User: One isoleucine stands out on this target: it sits mid-strand in a stretch where greasy and charged residues alternate. The target is the DNA ligase D polymerase domain-containing protein from Actinomycetota, and the binder is a 92-residue minibinder. What should I know before changing anything?
Target sequence: MIPMTGPVSLELAGRQVKITHPDRVVFPSQGDRPSRTKLDLVRYYLSVADGALRGVAGRPMMLKRFVKGIDVEAVFQKRAPTNRPDWVDVAELRYASGTSAKEAVIHDAAGLAWAINLGCVDLNPHPVLARDLDHPDELRIDLDPMPGVE
Starting binder sequence: MYIIEVTMKPRPGGRYLIILRFDEPVDISTIIELAKLLAKEFRDELKMNVEFEAEPRISFRVNRDGSLTFFPNPYDGLDDDLDDDDFDDDDQ

Structure prediction before any mutation:
Amino acid sequence: MIPMTGPVSLELAGRQVKITHPDRVVFPSQGDRPSRTKLDLVRYYLSVADGALRGVAGRPMMLKRFVKGIDVEAVFQKRAPTNRPDWVDVAELRYASGTSAKEAVIHDAAGLAWAINLGCVDLNPHPVLARDLDHPDELRIDLDPMPGVE
Amino acid sequence: MYIIEVTMKPRPGGRYLIILRFDEPVDISTIIELAKLLAKEFRDELKMNVEFEAEPRISFRVNRDGSLTFFPNPYDGLDDDLDDDDFDDDDQ
């Protein structure tokens, strides 16, 4: 049996999105759970695209890329790749340190598939919209049980 | 402003991430005032420590005396990883 290693092209939102190394294992098998490839992950996110896009569309996001699968340390890429498709937008964030980054902004299923192809297993949007970076439209709240009580 | 959506995501260890989405972008001062009210409720009624994020550059905690402790975004000032061996020639 010859493994399939060539890229796959998907038509999404009127665009051709290339999925490279579609058979790369991202989630190794675990007990009774089968392994999941990059193409499996792309198809999963597309199956839930409406929900995923409600969380990330129009927001700058950071690219935490698990290029070699979930068991290898992620490659962190805050700045959108310069070779990105012209339909992947950017927003320039200026951090408190004074540094800045042009971070990726996706809007549709093509952008979603593009991000997953880069290895972004989880999407990491900021609590702002790209059109108004100084006025958040979300408040995010992290809750932990108090020590010694739980 | 109005909260139009509340998302709650459970995490291991009895932790939660809650996301409040507003009907329009708001000034950070309005968010801080809401956070102060919520911090009191979560701490006193639910016995939870709480941290907030509302702007990508700043996270904060509300102390018992009402003051704020700010934490920089963990990616502030960090360069991208530059290990080109981790990028395929087909990266976008």

Model: That isoleucine is the target's I141. The binder places a strand on each side of the target strand. Its Y16, I18 and L20 form backbone hydrogen bonds with the target's L143, I141 and L139, while its N49, E51 and E53 pair with D144, D142 and R140. Binder side chains F42, F52 and I18 cover the greasy residues, and acidic loops near the binder's C-terminus meet target lysines and arginines. The structures are modeled and the effects on binding are computed estimates; no experiment has tested them. The starting design is the first parent.

User: Step 1 makes three mutations: R to K at position 57, F to L at position 87 and D to L at position 91. What happens?

Model: The set is predicted to be harmless, with no real change, so the parent stays. K57 keeps the salt bridge with the target's D134 but loses R57's hydrogen bond to the backbone of R94. L87 trades contact with R65 and Q77 for V67 and V75. L91 gives up a salt bridge with R65, but touches P81 and L118 and forms a backbone hydrogen bond to N83. Gains and losses may simply offset.

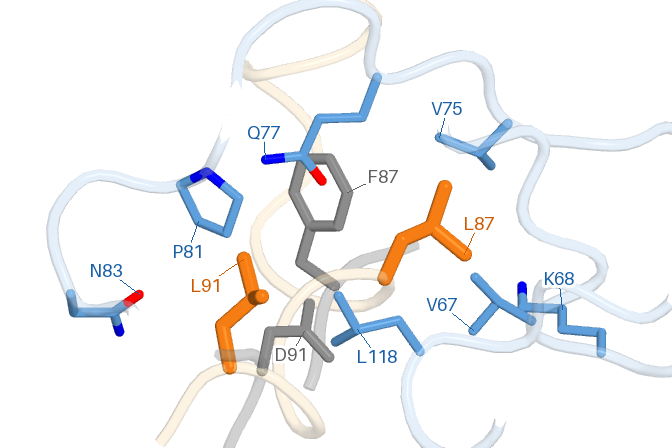
D to L at position 91 and F to L at position 87, with old side chains gray, new ones orange and target residues, including V67, V75, P81 and L118, blue. The close-ups each come from a single predicted structure, whose polar contacts are dashed; the text follows the consensus of the predictions, so the two can differ.

User: Step 2 goes back to that parent, with R to Q at position 21, D to L at position 81 and D to W at position 85.

Model: It ranks worse, and the parent stays. R21, on strand 2, forms a salt bridge with the target's E138 and a hydrogen bond to the backbone of R54; Q21 bonds to D137 instead. L81 loses D81's hydrogen bonds with F76, and W85 only grazes V75. Losing the charge at position 21 plausibly hurts, but the trial doesn't separate it from the loss at position 81.

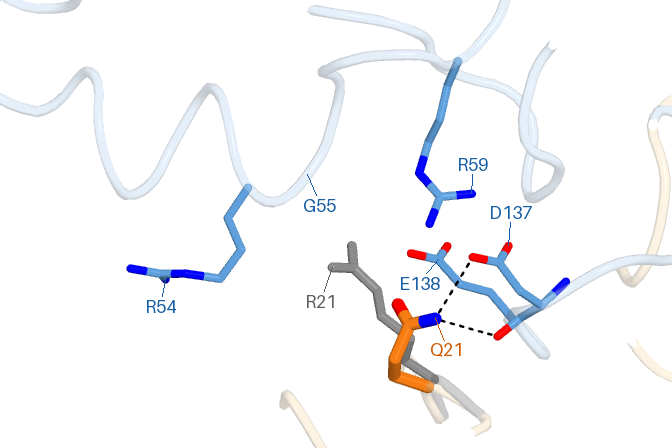
R to Q at position 21, near the target's R54, R59, D137 and E138.

User: Step 3 tries I to V at position 18, M to F at position 48 and P to H at position 56. Does the parent change?

Model: Yes: this set is expected to enhance affinity, and it becomes the new parent. V18 and F48 touch the same target residues as before, I141 and L143 for one, L143, D144 and P145 for the other. H56, in a loop, keeps L93 and H126, loses V128, and gains Y95 plus a hydrogen bond to the backbone of R94. Histidine is both aromatic and polar, which may suit this mixed patch, though the three mutations came together.

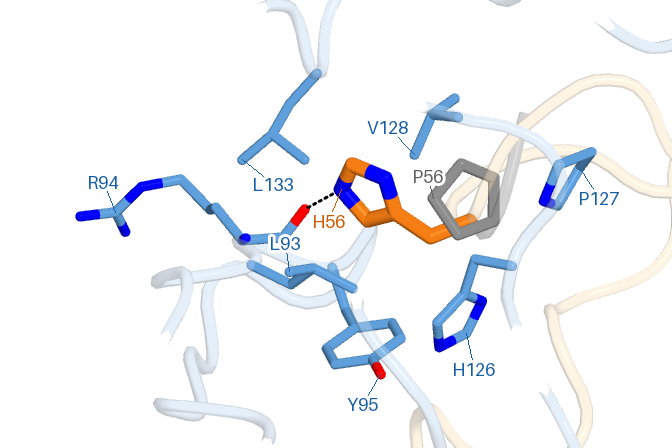
P to H at position 56, beside the target's L93, R94, Y95 and H126.

User: Step 4 builds on that with L to A at position 20, E to F at position 24 and F to M at position 52.

Model: Predicted affinity is much lower, and the parent stays. The binder settles in a different pose. A20 has no lasting contact, so L20's backbone pairing with L139 is gone too. F24 finds no partner, and M52 leaves L139 and I141 for P127. Alanine offers far less greasy surface than leucine, a likely contributor, but the shifted pose blurs each mutation's share.

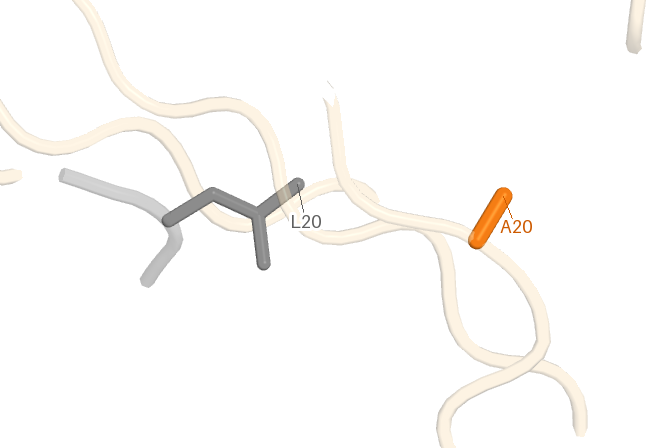
L to A at position 20, with the old binder laid onto the new pose; no target residue is close enough to be drawn.

User: Step 5 puts V to P at position 26, E to N at position 55 and H to P at position 56 into the same parent.

Model: This is predicted to be strongly harmful, so the parent is kept. The model no longer places the binder reliably, so new contacts can't be read. In the parent, V26 pairs through its backbone with the target's P136. Proline lacks a backbone N-H, so P26 may break that pairing. P56 was already present in the starting design, which makes it a less likely sole cause.

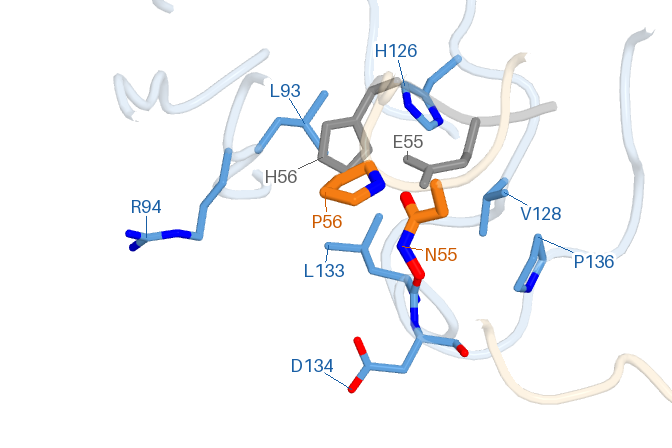
E to N at position 55 and H to P at position 56, near the target's L93, R94, D134 and P136.

User: Step 6 has I to V at position 31, Y to W at position 75 and D to L at position 91. How does it compare?

Model: It is predicted to bind better and becomes the parent. V31, on the helix, keeps L139 but drops P136. W75 keeps M62 and the backbone hydrogen bond to K78, and its side chain now also reaches L63, K64 and F76. L91 replaces an aspartate with no lasting contact, touching R65, P81 and L118 and adding a backbone hydrogen bond to N83. Tryptophan's larger aromatic surface probably helps, but L91 may share the credit.

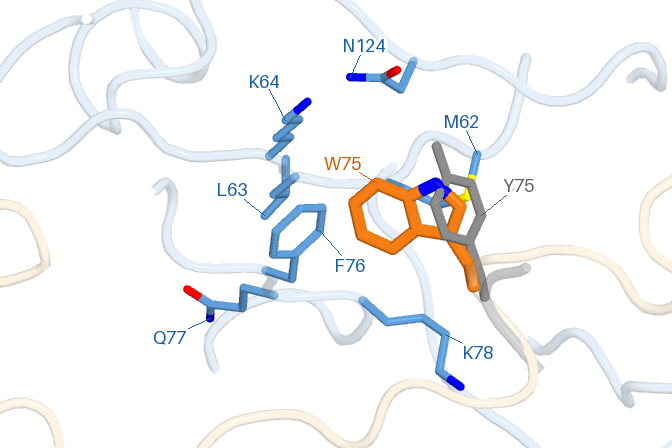
Y to W at position 75, against the target's M62, L63, K64, F76 and K78.

User: Step 7 changes V to I at position 18, F to V at position 52 and N to Q at position 73.

Model: The result ranks worse, and the parent stands. I18 keeps its backbone pairing but loses side-chain contact with I141. V52 only brushes the strand that F52 covered, and Q73 loses Y95. V31, A35 and L38 pick up some contacts nearby. Valine's smaller side chain probably covers L139 and I141 less well, though the other two mutations may add to the loss.

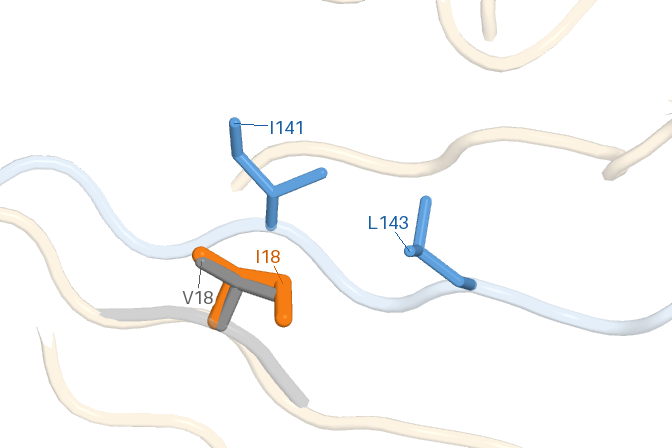
V to I at position 18, facing the target's I141 and L143.

User: Step 8 combines R to N at position 21, F to Q at position 52 and R to Y at position 64.

Model: A large drop in affinity is predicted; the parent is unchanged. N21 still hydrogen-bonds to E138, but the salt bridge and the bond to R54 disappear. Q52 touches I141 and no longer L139. Y64 does gain M146. A polar glutamine is a poor match for a greasy patch, and an uncharged N21 can't replace arginine's salt bridge; the trial can't say which matters more.

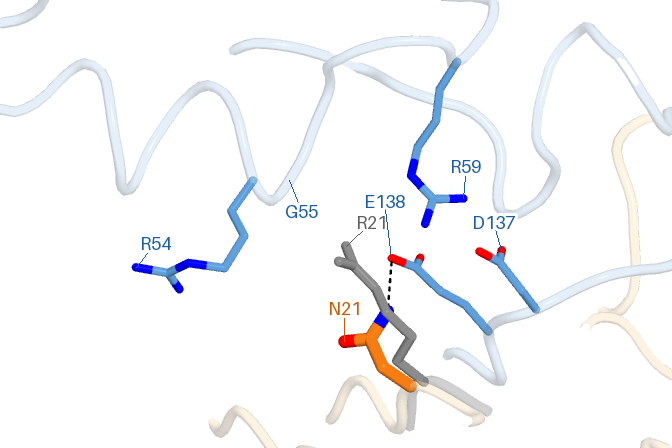
R to N at position 21, near the target's R54, R59, D137 and E138.

User: Step 9 introduces V to A at position 26, L to D at position 34 and A to S at position 35.

Model: Little changes: the set ranks level with the parent, which stays. A26 keeps the backbone bond with P136, so that link doesn't seem to need valine's side chain. D34 loses L34's contact with L139, while S35 lies at the edge of the interface, as A35 did. The contacts don't explain why losing L34 costs so little.

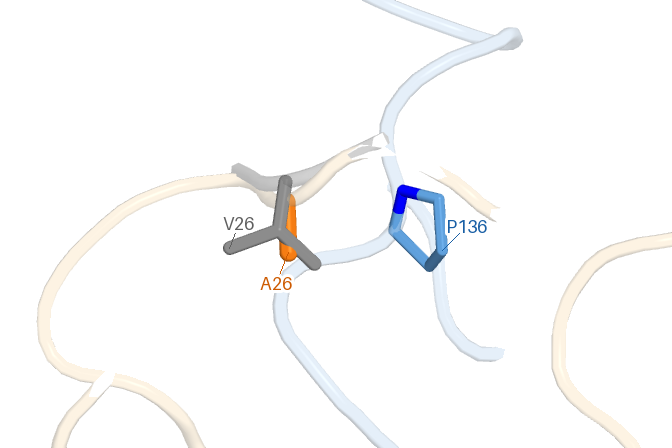
V to A at position 26, beside the target's P136.

User: Step 10 tests R to M at position 15, L to F at position 20 and E to D at position 51.

Model: These are predicted to be neutral together, and the parent remains. M15 still touches D144, F20 keeps both its pairing with L139 and its contact with I141, and D51 keeps its backbone bond with D142. Elsewhere, W75 gains Y95 and F42 loses I141. Phenylalanine is greasy like leucine, which may be why position 20 accepts it.

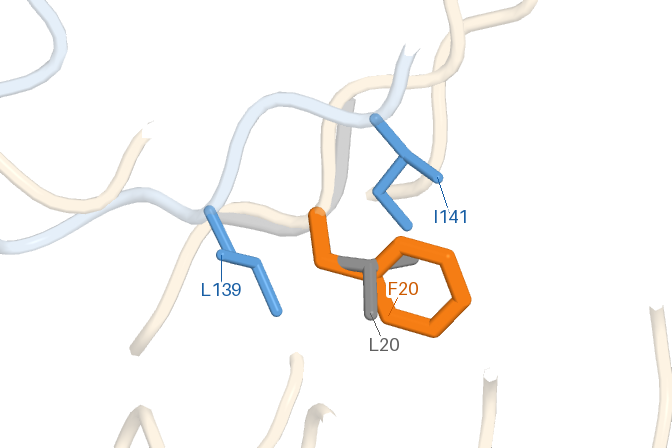
L to F at position 20, facing the target's L139 and I141.

User: Step 11 brings F to Y at position 42, F to W at position 52 and E to Q at position 53.

Model: It is expected to reduce affinity greatly, so the parent stays. Y42 loses I141 and L143. W52 turns up against P136 instead of L139 and I141. Q53 keeps P127 but not the backbone pairing with R140. Even the distant salt bridge between the binder's E5 and the target's R54 is lost. Tryptophan may be too bulky for F52's place, but Y42 could be equally to blame.

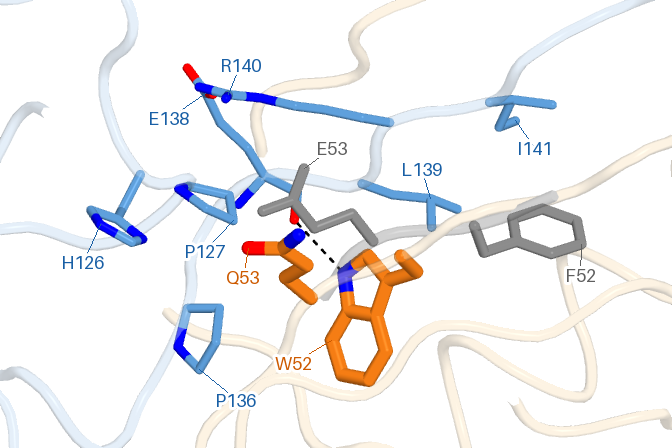
E to Q at position 53 and F to W at position 52, near the target's P127, P136, L139, R140 and I141.

User: Step 12 moves to the acidic loops: N to D at position 73, D to T at position 89 and D to P at position 90.

Model: The set is predicted to be harmful, and the parent is kept. D73 still touches Y95. T89 loses D89's hydrogen bond to H21, and P90 loses the hydrogen bond to T20 and salt bridges with R24 and K38. Removing negative charge beside basic residues is the likely problem, with positions 89 and 90 both candidates.

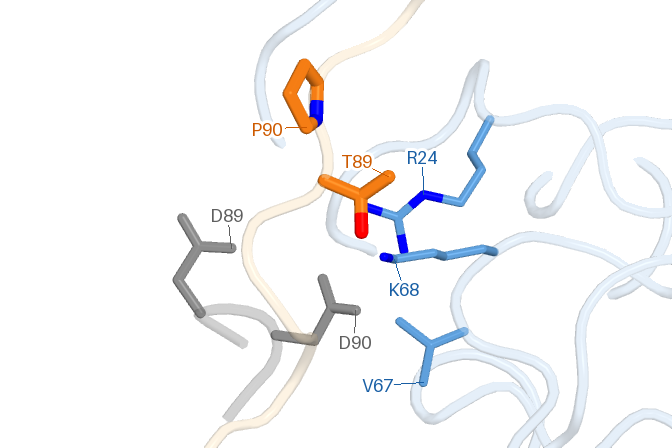
D to P at position 90 and D to T at position 89, with the old binder laid onto the new pose near the target's R24, V67 and K68.

User: Step 13 sets L to N at position 20, P to H at position 25 and F to R at position 87.

Model: This ranks far worse, leaving the parent in place. The binder can't be placed with confidence, so only the parent's contacts are informative: L20 covers I141 and pairs with L139, P25 touches H135, and F87 has no lasting contact. Polar N20 against a greasy strand is a plausible culprit, but it isn't isolated.

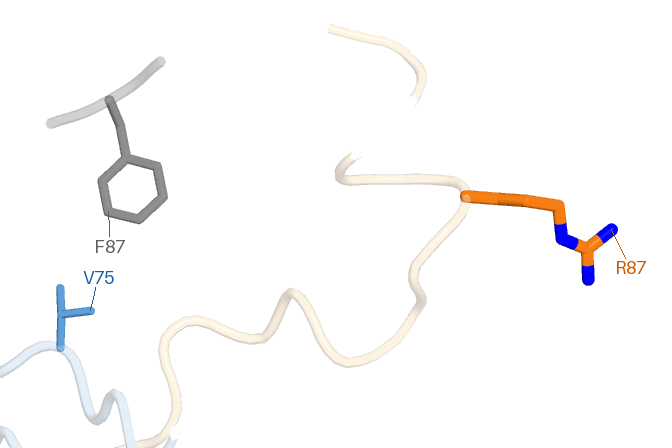
F to R at position 87, with the variant laid onto the earlier design's pose near the target's V75.

User: Step 14 pairs R to N at position 21 with D to L at position 79 and D to N at position 90.

Model: Predicted affinity is lower, and the parent holds. N21 again keeps E138 only through a hydrogen bond and contact. N90 finds N117 and L118 but gives up T20, R24 and K38. Position 79 has no lasting contact before or after. Salt bridges vanish at both 21 and 90, so either loss, or both, may matter.

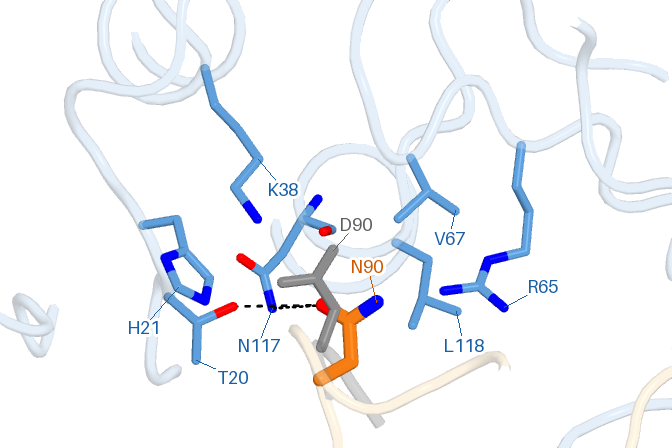
D to N at position 90, near the target's T20, K38, N117 and L118.

User: Step 15 applies V to I at position 18, H to N at position 56 and F to L at position 87.

Model: The set is predicted to bind worse, so the parent stays. I18 keeps all its contacts, and position 87 has none to lose. N56 keeps L93 and H126 but loses Y95 and the hydrogen bond to R94's backbone. Asparagine lacks histidine's aromatic ring, making position 56 the likeliest source of the loss, though not a proven one.

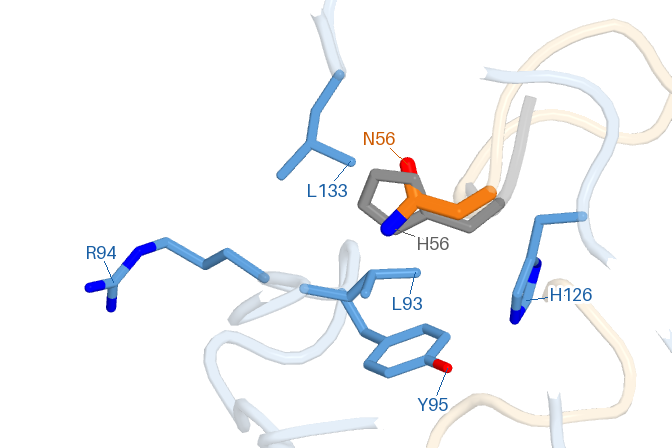
H to N at position 56, beside the target's L93, R94, Y95 and H126.

User: Which design is the overall best?

Model: The parent set at step 6, which is predicted to bind better than the starting design. It carries V18, V31, F48, H56, W75 and L91.
Final binder sequence: MYIIEVTMKPRPGGRYLVILRFDEPVDISTVIELAKLLAKEFRDELKFNVEFEAEHRISFRVNRDGSLTFFPNPWDGLDDDLDDDDFDDDLQ

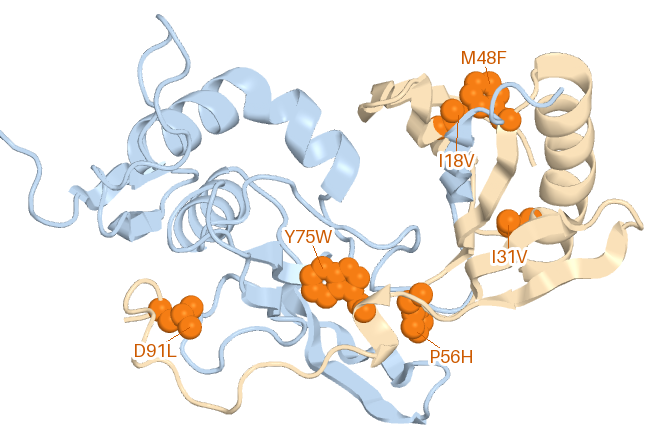
The whole final complex, with the target pale blue, the binder pale orange and the side chains that differ from the start shown as orange spheres.

User: So what does this target want from a binder?

Model: The predictions favor greasy side chains over the target's L139, I141 and L143. Phenylalanine is the best choice seen at position 52: sets with M, V, Q or W there all rank worse. Position 20 accepts L or F, while A and N appear only in sets that fall far. F42 looks worth keeping, on the evidence of one mixed trial. V and I make similar contacts at position 18, so the choice there is unsettled.

Charge should match too. R21 suits E138, and every set replacing it with Q or N ranks worse. D90 suits R24 and K38, and sets with P or N there also lose ground. At the edges, H56 looks better than P or N, and W75 and L91 arrive together in a better design.

Avoid polar side chains against the greasy strand, loss of the charges at 21 and 90, and proline at position 26, where backbone pairing seems to matter more than the side chain. Since mutations always came in threes, these are leanings, not isolated effects.